Researcher: The target is a tetratricopeptide repeat-containing protein from Desulfovibrionaceae: MCKLGKAWELNREGMQACNNGDFRKAEDNLKAAIGMSQCKSKKIHRATLHNNLAVVLQMSGKVDEAVHAYDLAIGFLNPDHKGQAALIERFESKRDALKQKLAA

The starting nanobody, numbered sequentially rather than by an antibody scheme, is: QVQLQESGGGLVQAGGSLRLSCAASGSTGRIYAMDWDRQAPGKQRELVATIFWDGFAFYADSVKGRFTISRDNAKNTVYLQMNSLKPEDTAVYYCNALTLRNRRNAEDYWGQGTQVTVSS

Structure prediction before any mutation:
């Protein structure tokens, strides 16, 4: 059985750091949470971590990296699953708005 | 699609060093991150180290300062330099690669594992 607790703690700390404007700490914590996750089969958990990393990257101005992280978040989800399709739509909306900003 | 081949495991005395390699081949595309995990008999698999495409590395607390993960992007290969080895480092070490297949499917690929045995 894999443990999600430590990865989720790092995620929470990373998002708190992002809210405080410490984007270096936020990014490092989110990447650590992603790497720490021994639950590689937990696709929705992984999608959430990559979406949060994408938000941090977007807030820190790393727009190309943010788009890539949104693509990974979407890529873990199954579009044929109704609940996951809703998450896909939400993540796609964020990614596409960011891509539109790049093209402007 | 992606094949991972670990190498470099073996038997070493405590205090010794080993260097593991994991080479990725096949339709690799962009490899987002590569991990080393390990599993000792009767224990859960645990993360050892992760390296991301941009070179950011994360280490489990139990190996910090002794192990170094690195990558050669041109060869799609990741290395784990293991120094100051201890008997508790004895495990099968597994390589993992996270890719984005066809820009739509995030997939993990695993190697077969390589045994590291540290004798006291």

How does it sit?

Modeller: All structures and binding changes here are computed, with none confirmed by measurement. The binder's CDR2 lies along the target helix spanning Asp28 to Met36, while CDR1 and CDR3 meet the helix spanning His68 to Phe76. Binder Asp35, Asn96, Asp108 and Trp110 surround the target's loop residue Lys40.

Researcher: The first step is Y32L+F56W. Binder Tyr32 in CDR1 touches target His68 and Leu72, and Phe56 in CDR2 touches target Asp28 and Lys31. Summarise the binding consequence.

Modeller: Greatly reduced binding is predicted, so the start remains the incumbent, the design to beat. The variant cannot be placed reliably, leaving no contacts to explain the loss.

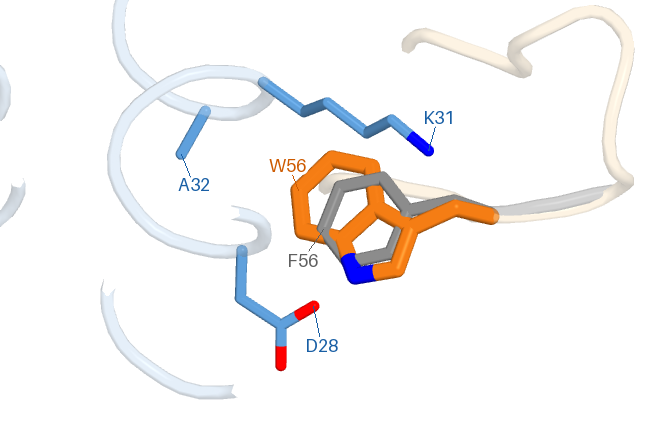
F56W laid onto the earlier pose near target Asp28, Lys31 and Ala32, with the old side chain gray, the new one orange and target residues blue. Each close-up shows one of several predicted models, with close polar atoms joined by dashes; the description keeps to bonds found in a majority of the models.

Researcher: Binder Phe58 in CDR2 rests against target Ala32 and Met36. What is the expected outcome of F58L?

Modeller: Probably diminished binding in the prediction, so it is dropped. Leucine keeps target Ala32 but trades Met36 for Gly35, which binder Leu47 stops touching. It may fit this helix face less well.

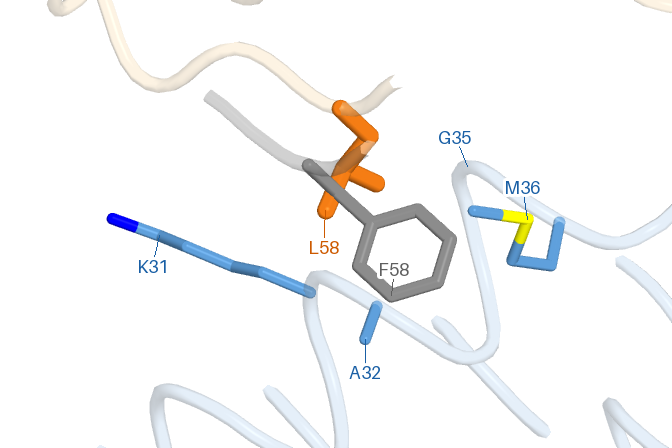
F58L beside target Lys31, Ala32, Gly35 and Met36.

Researcher: Binder Ala106 in CDR3 touches target Gly75 and Phe76, with a backbone hydrogen bond to Gly75. Does A106P reduce affinity?

Modeller: Yes, predicted affinity seems to decrease, and alanine stays. Proline touches both residues but lacks an amide hydrogen, and the lost backbone bond is the likely cost.

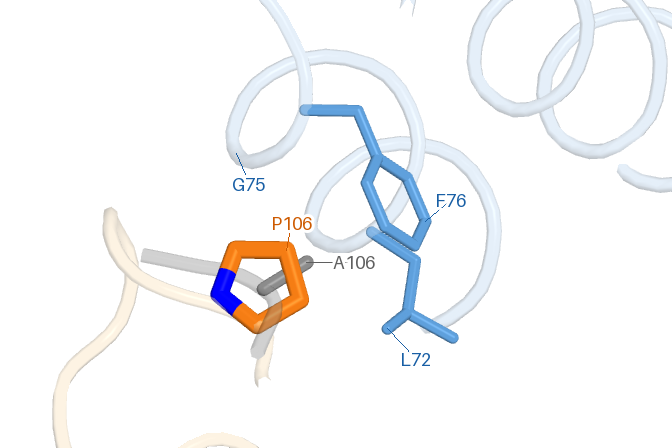
A106P beside target Leu72, Gly75 and Phe76.

Researcher: F58V again replaces the binder ring lying against target Ala32 and Met36. Summarise its effect.

Modeller: Enhanced binding is predicted, making this the incumbent. Valine keeps both contacts, although binder Leu47 again loses target Gly35. Since leucine fares worse, valine's compact, branched shape probably matters more than simply removing the ring.

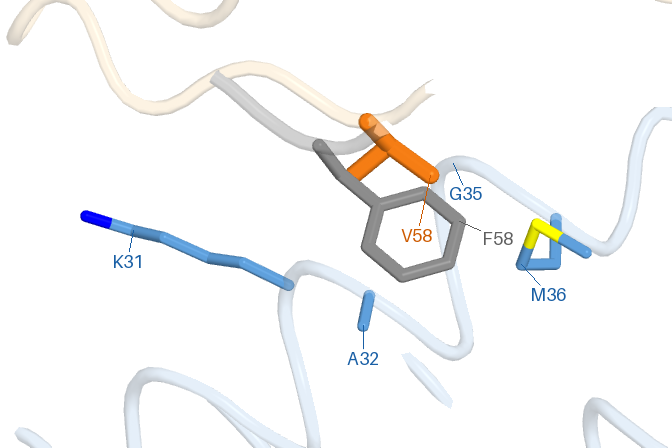
F58V beside target Lys31, Ala32, Gly35 and Met36.

Researcher: Binder Asp35 in CDR1 forms a salt bridge with target Lys40. What is expected of D35Q?

Modeller: Probably diminished binding, as modelled, so the incumbent stands. Glutamine hydrogen-bonds to target Gln38 and the Gly35 backbone. However, the salt bridge goes, and binder Thr50, Val58 and Asn96 lose their packing against target Gly35, Met36 and Lys40, respectively. The new bonds apparently cannot repay that.

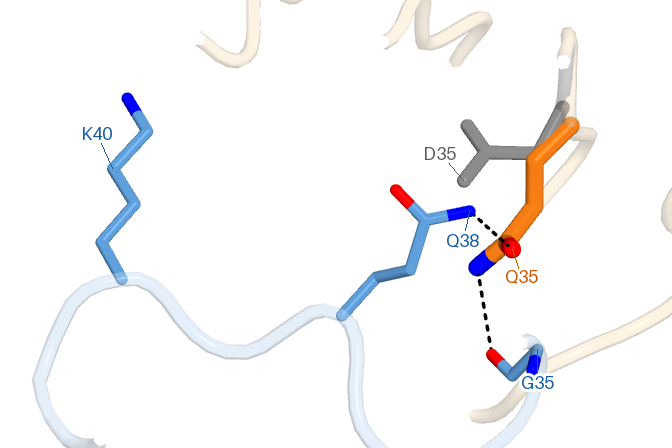
D35Q beside target Gly35, Gln38 and Lys40.

Researcher: Does D35W, replacing that same partner of target Lys40, reduce affinity?

Modeller: No, predicted affinity seems to increase, and D35W joins F58V in the incumbent. Tryptophan lies against target Gln38, binder Val58 gains target Gly35, and framework Arg45 makes a backbone hydrogen bond with target Met1. Target Lys40 loses its bridge and its contact with binder Asn96, and has the like-charged Arg45 nearby. The broad ring and the added contacts may compensate where glutamine cannot.

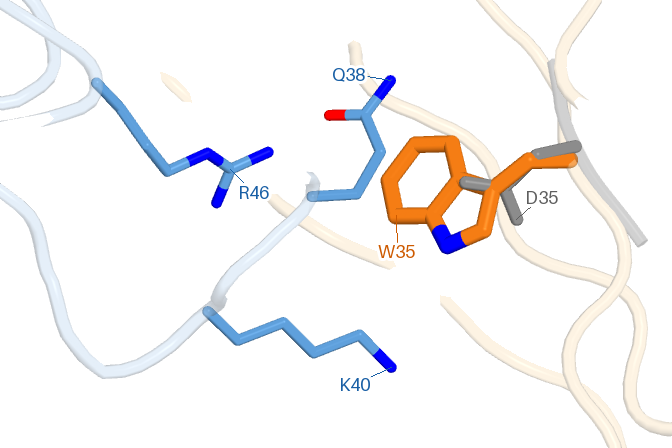
D35W beside target Gln38, Lys40 and Arg46.

Researcher: In CDR3, Leu100 touches target Asp71 and Leu72, while binder Asn105 grazes target Gly75. Summarise the consequence of L100R+N105Y.

Modeller: Essentially unaltered binding is predicted, so the pair is not kept. Arginine retains both contacts and adds a salt bridge to target Asp71. The new tyrosine brushes target Gly75, Leu77 and Pro79, while binder Tyr32 loses a contact it has in the incumbent with target His50. The bridge may only repay the cost of taking its charges out of water.

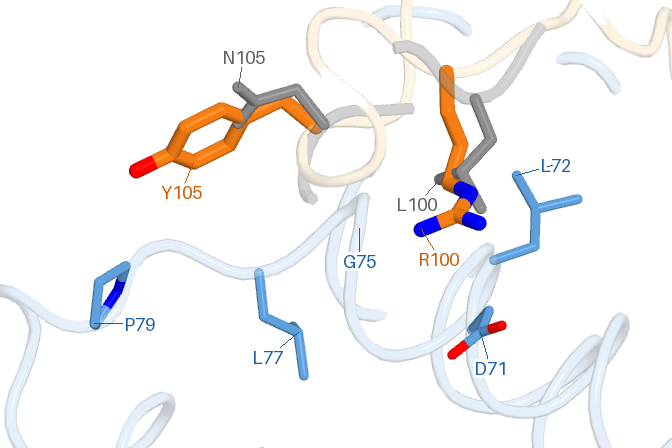
L100R+N105Y beside target Asp71, Leu72, Gly75, Leu77 and Pro79.

Researcher: Binder Leu98, also in CDR3, now touches target Leu72 and Phe76, and binder Leu100 touches target Asp71 and Leu72. What is expected of L98P+L100P?

Modeller: Probably unchanged binding in the prediction, and both leucines stay. Pro98 keeps only target Leu72, Pro100 has no stable partner, and some packing elsewhere goes. New salt bridges from binder Arg30 and Arg104 to target Asp64 and Glu92, respectively, may offset this.

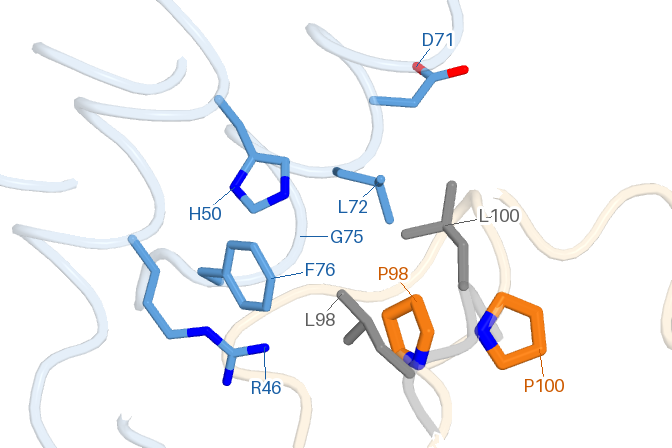
L98P+L100P near target Asp71, Leu72 and Phe76.

Researcher: Binder Asp108 in CDR3 touches target Lys40 and forms a salt bridge with Arg46. Does D108E reduce affinity?

Modeller: Yes, computed affinity seems to fall sharply, so aspartate stays. Glutamate keeps the bridge but loses target Lys40, while binder Arg104 gains a bridge to target Glu92. With charge conserved, the extra length probably fits poorly.

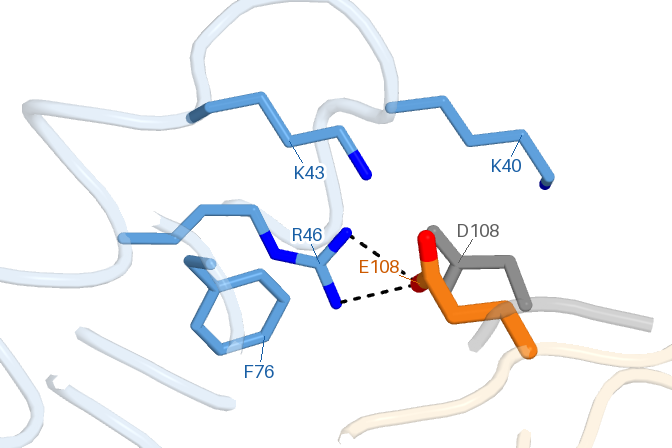
D108E beside target Lys40, Lys43, Arg46 and Phe76.

Researcher: The incumbent's Tyr32 meets target His50, His68 and Leu72. Summarise the effect of Y32L alone.

Modeller: Greatly reduced binding is predicted, and it is dropped. Leucine keeps target His68 and Leu72 but misses His50. Another step loses that contact at no net cost, so the ring's broad, flat surface may be what matters.

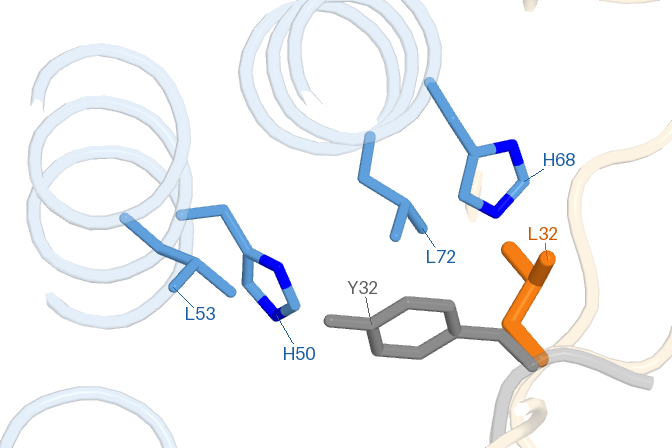
Y32L beside target His50, Leu53, His68 and Leu72.

Researcher: Binder Val58 sits against target Ala32, Gly35 and Met36. What is expected of V58L?

Modeller: Probably much diminished binding, as modelled, so valine stays. Leucine retains only target Ala32. Binder Thr50 gains a hydrogen bond to target Gln38, but framework Arg45 and Leu47 lose contacts. Leucine now trails both phenylalanine and valine, suggesting a mismatch of shape.

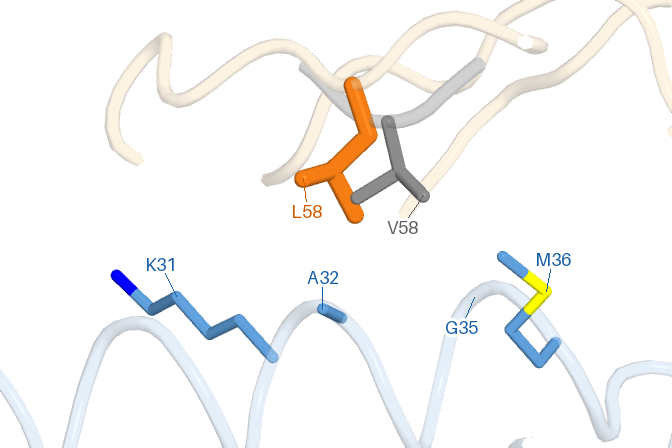
V58L beside target Lys31, Ala32, Gly35 and Met36.

Researcher: Binder Phe52 in CDR2 covers target Lys31, Ile34 and Gly35, and binder Leu100 meets target Asp71 and Leu72. Does F52Y+L100W reduce affinity?

Modeller: Yes, predicted affinity seems to drop steeply, and the incumbent stands. The pose shifts, taking Tyr52 to target His68 and Trp100 to target Gly75, while binder Trp35 leaves target Gln38. Added bulk may dislodge the binder, though neither substitution can be singled out.

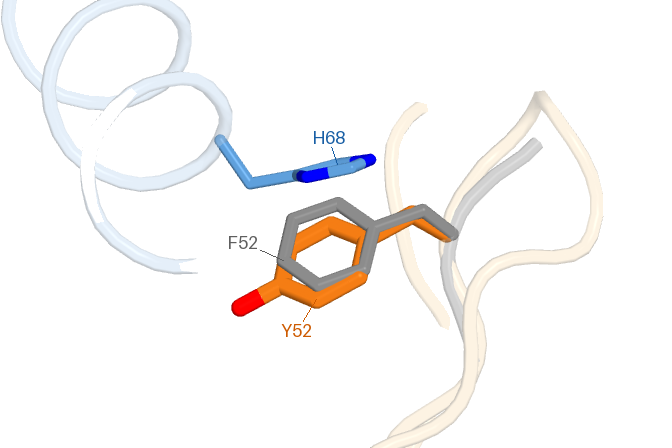
F52Y near target His68, with the old binder laid onto the new pose.

Researcher: Binder Thr50 in CDR2 touches target Gly35 and hydrogen-bonds to its backbone, and binder Leu98 meets target Leu72 and Phe76. Summarise the consequence of T50Y+L98E.

Modeller: Greatly reduced binding is predicted, so neither is kept. Tyr50 touches target Gly35 and Gln38 without the backbone bond. Glu98 bridges to target Arg46, hydrogen-bonds to His50 and keeps Phe76, but loses Leu72. Crowding by the ring or partial burial of the charge could be responsible.

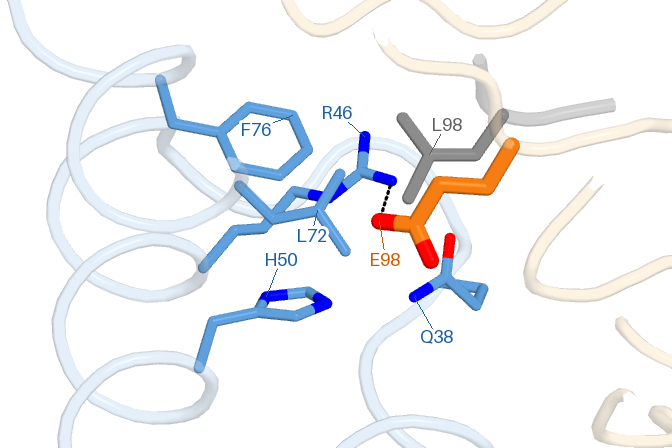
L98E near target Arg46, His50, Leu72 and Phe76.

Researcher: Binder Phe56 touches target Asp28 and Lys31, and binder Val58 touches target Ala32, Gly35 and Met36. What is expected of F56R+V58L?

Modeller: Probably far weaker binding in the prediction, and the incumbent holds. No dependable pose emerges. V58L is very damaging alone, so arginine's own effect is unknown.

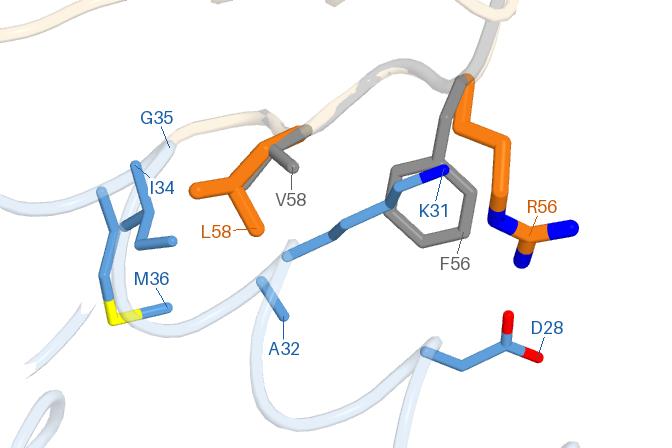
F56R+V58L laid onto the earlier pose near target Asp28, Lys31, Ala32 and Met36.

Researcher: Binder Ala33 in CDR1 just reaches target Gln38, and binder Asn105 grazes target Gly75. Does A33L+N105Y reduce affinity?

Modeller: No, predicted affinity seems to increase, and both enter the incumbent. Leucine lightly touches target Ile34, Gln38 and His50, and tyrosine skims target Gly75, Leu77 and Pro79. Binder Tyr32 loses target His50, and binder Phe52 loses target Gly35. The larger side chains may fill spare space, but such faint contacts explain little, and neither substitution is tested alone.

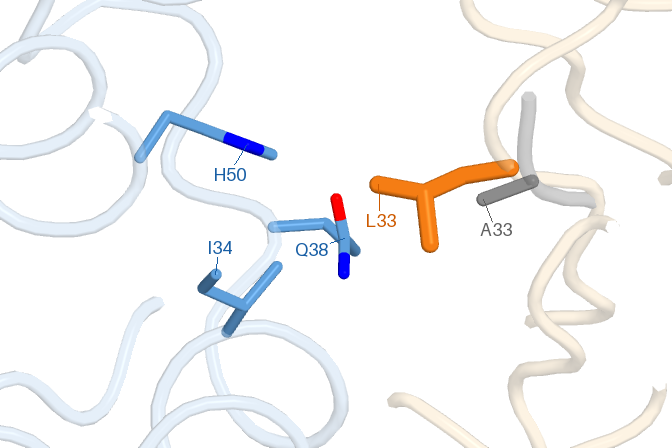
A33L beside target Ile34, Gln38 and His50.

Researcher: Binder Phe56 still lies against target Asp28 and Lys31. Summarise the effect of F56Y.

Modeller: Essentially unaltered binding is predicted, so phenylalanine stays. Tyrosine keeps both contacts and hydrogen-bonds to the target's Asp28 backbone, while binder Val58 loses target Met36. The gain and loss may cancel.

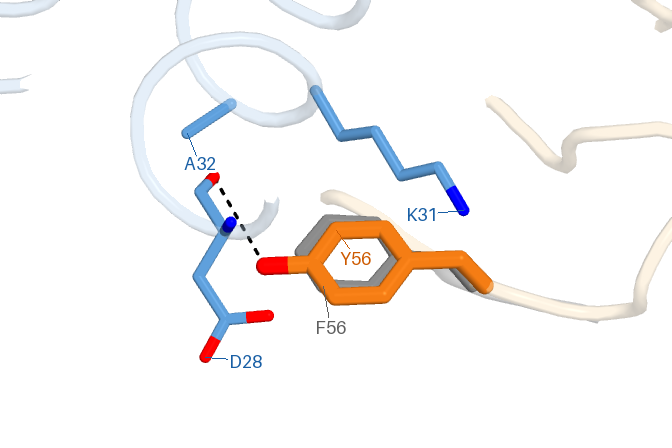
F56Y beside target Asp28, Lys31 and Ala32.

Researcher: Which design is best overall?

Modeller: The one carrying A33L+D35W+F58V+N105Y, which has a confidently modelled interface and is predicted to bind far better than the start: QVQLQESGGGLVQAGGSLRLSCAASGSTGRIYLMWWDRQAPGKQRELVATIFWDGFAVYADSVKGRFTISRDNAKNTVYLQMNSLKPEDTAVYYCNALTLRNRRYAEDYWGQGTQVTVSS

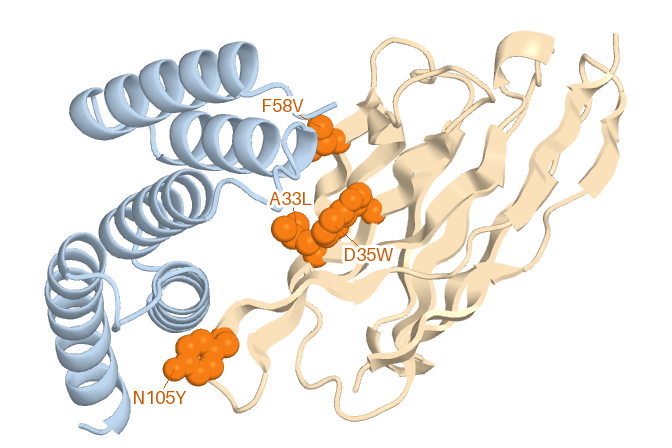
The final complex, with the target pale blue, the binder pale orange and the side chains of A33L+D35W+F58V+N105Y as orange spheres.

Researcher: What does this target want from a binder?

Modeller: The predictions favor close fit over extra polar bonds. On the binder, they favor compact valine at 58 against target Ala32, Gly35 and Met36, tryptophan at 35 against target Gln38, and Leu33 together with Tyr105. They also favor keeping the binder's Tyr32 ring against target His68 and Leu72, its short Asp108 by target Lys40 and Arg46, and a backbone at 106 that can bond to target Gly75. Binder position 56 accepts phenylalanine or tyrosine, and 98 and 100 tolerate some change.

They disfavor leucine at binder 32 or 58, glutamine at 35, proline at 106 and glutamate at 108. F52Y+L100W and T50Y+L98E fare poorly as pairs, so keeping binder Thr50 and Phe52 against the target helix is the cautious choice.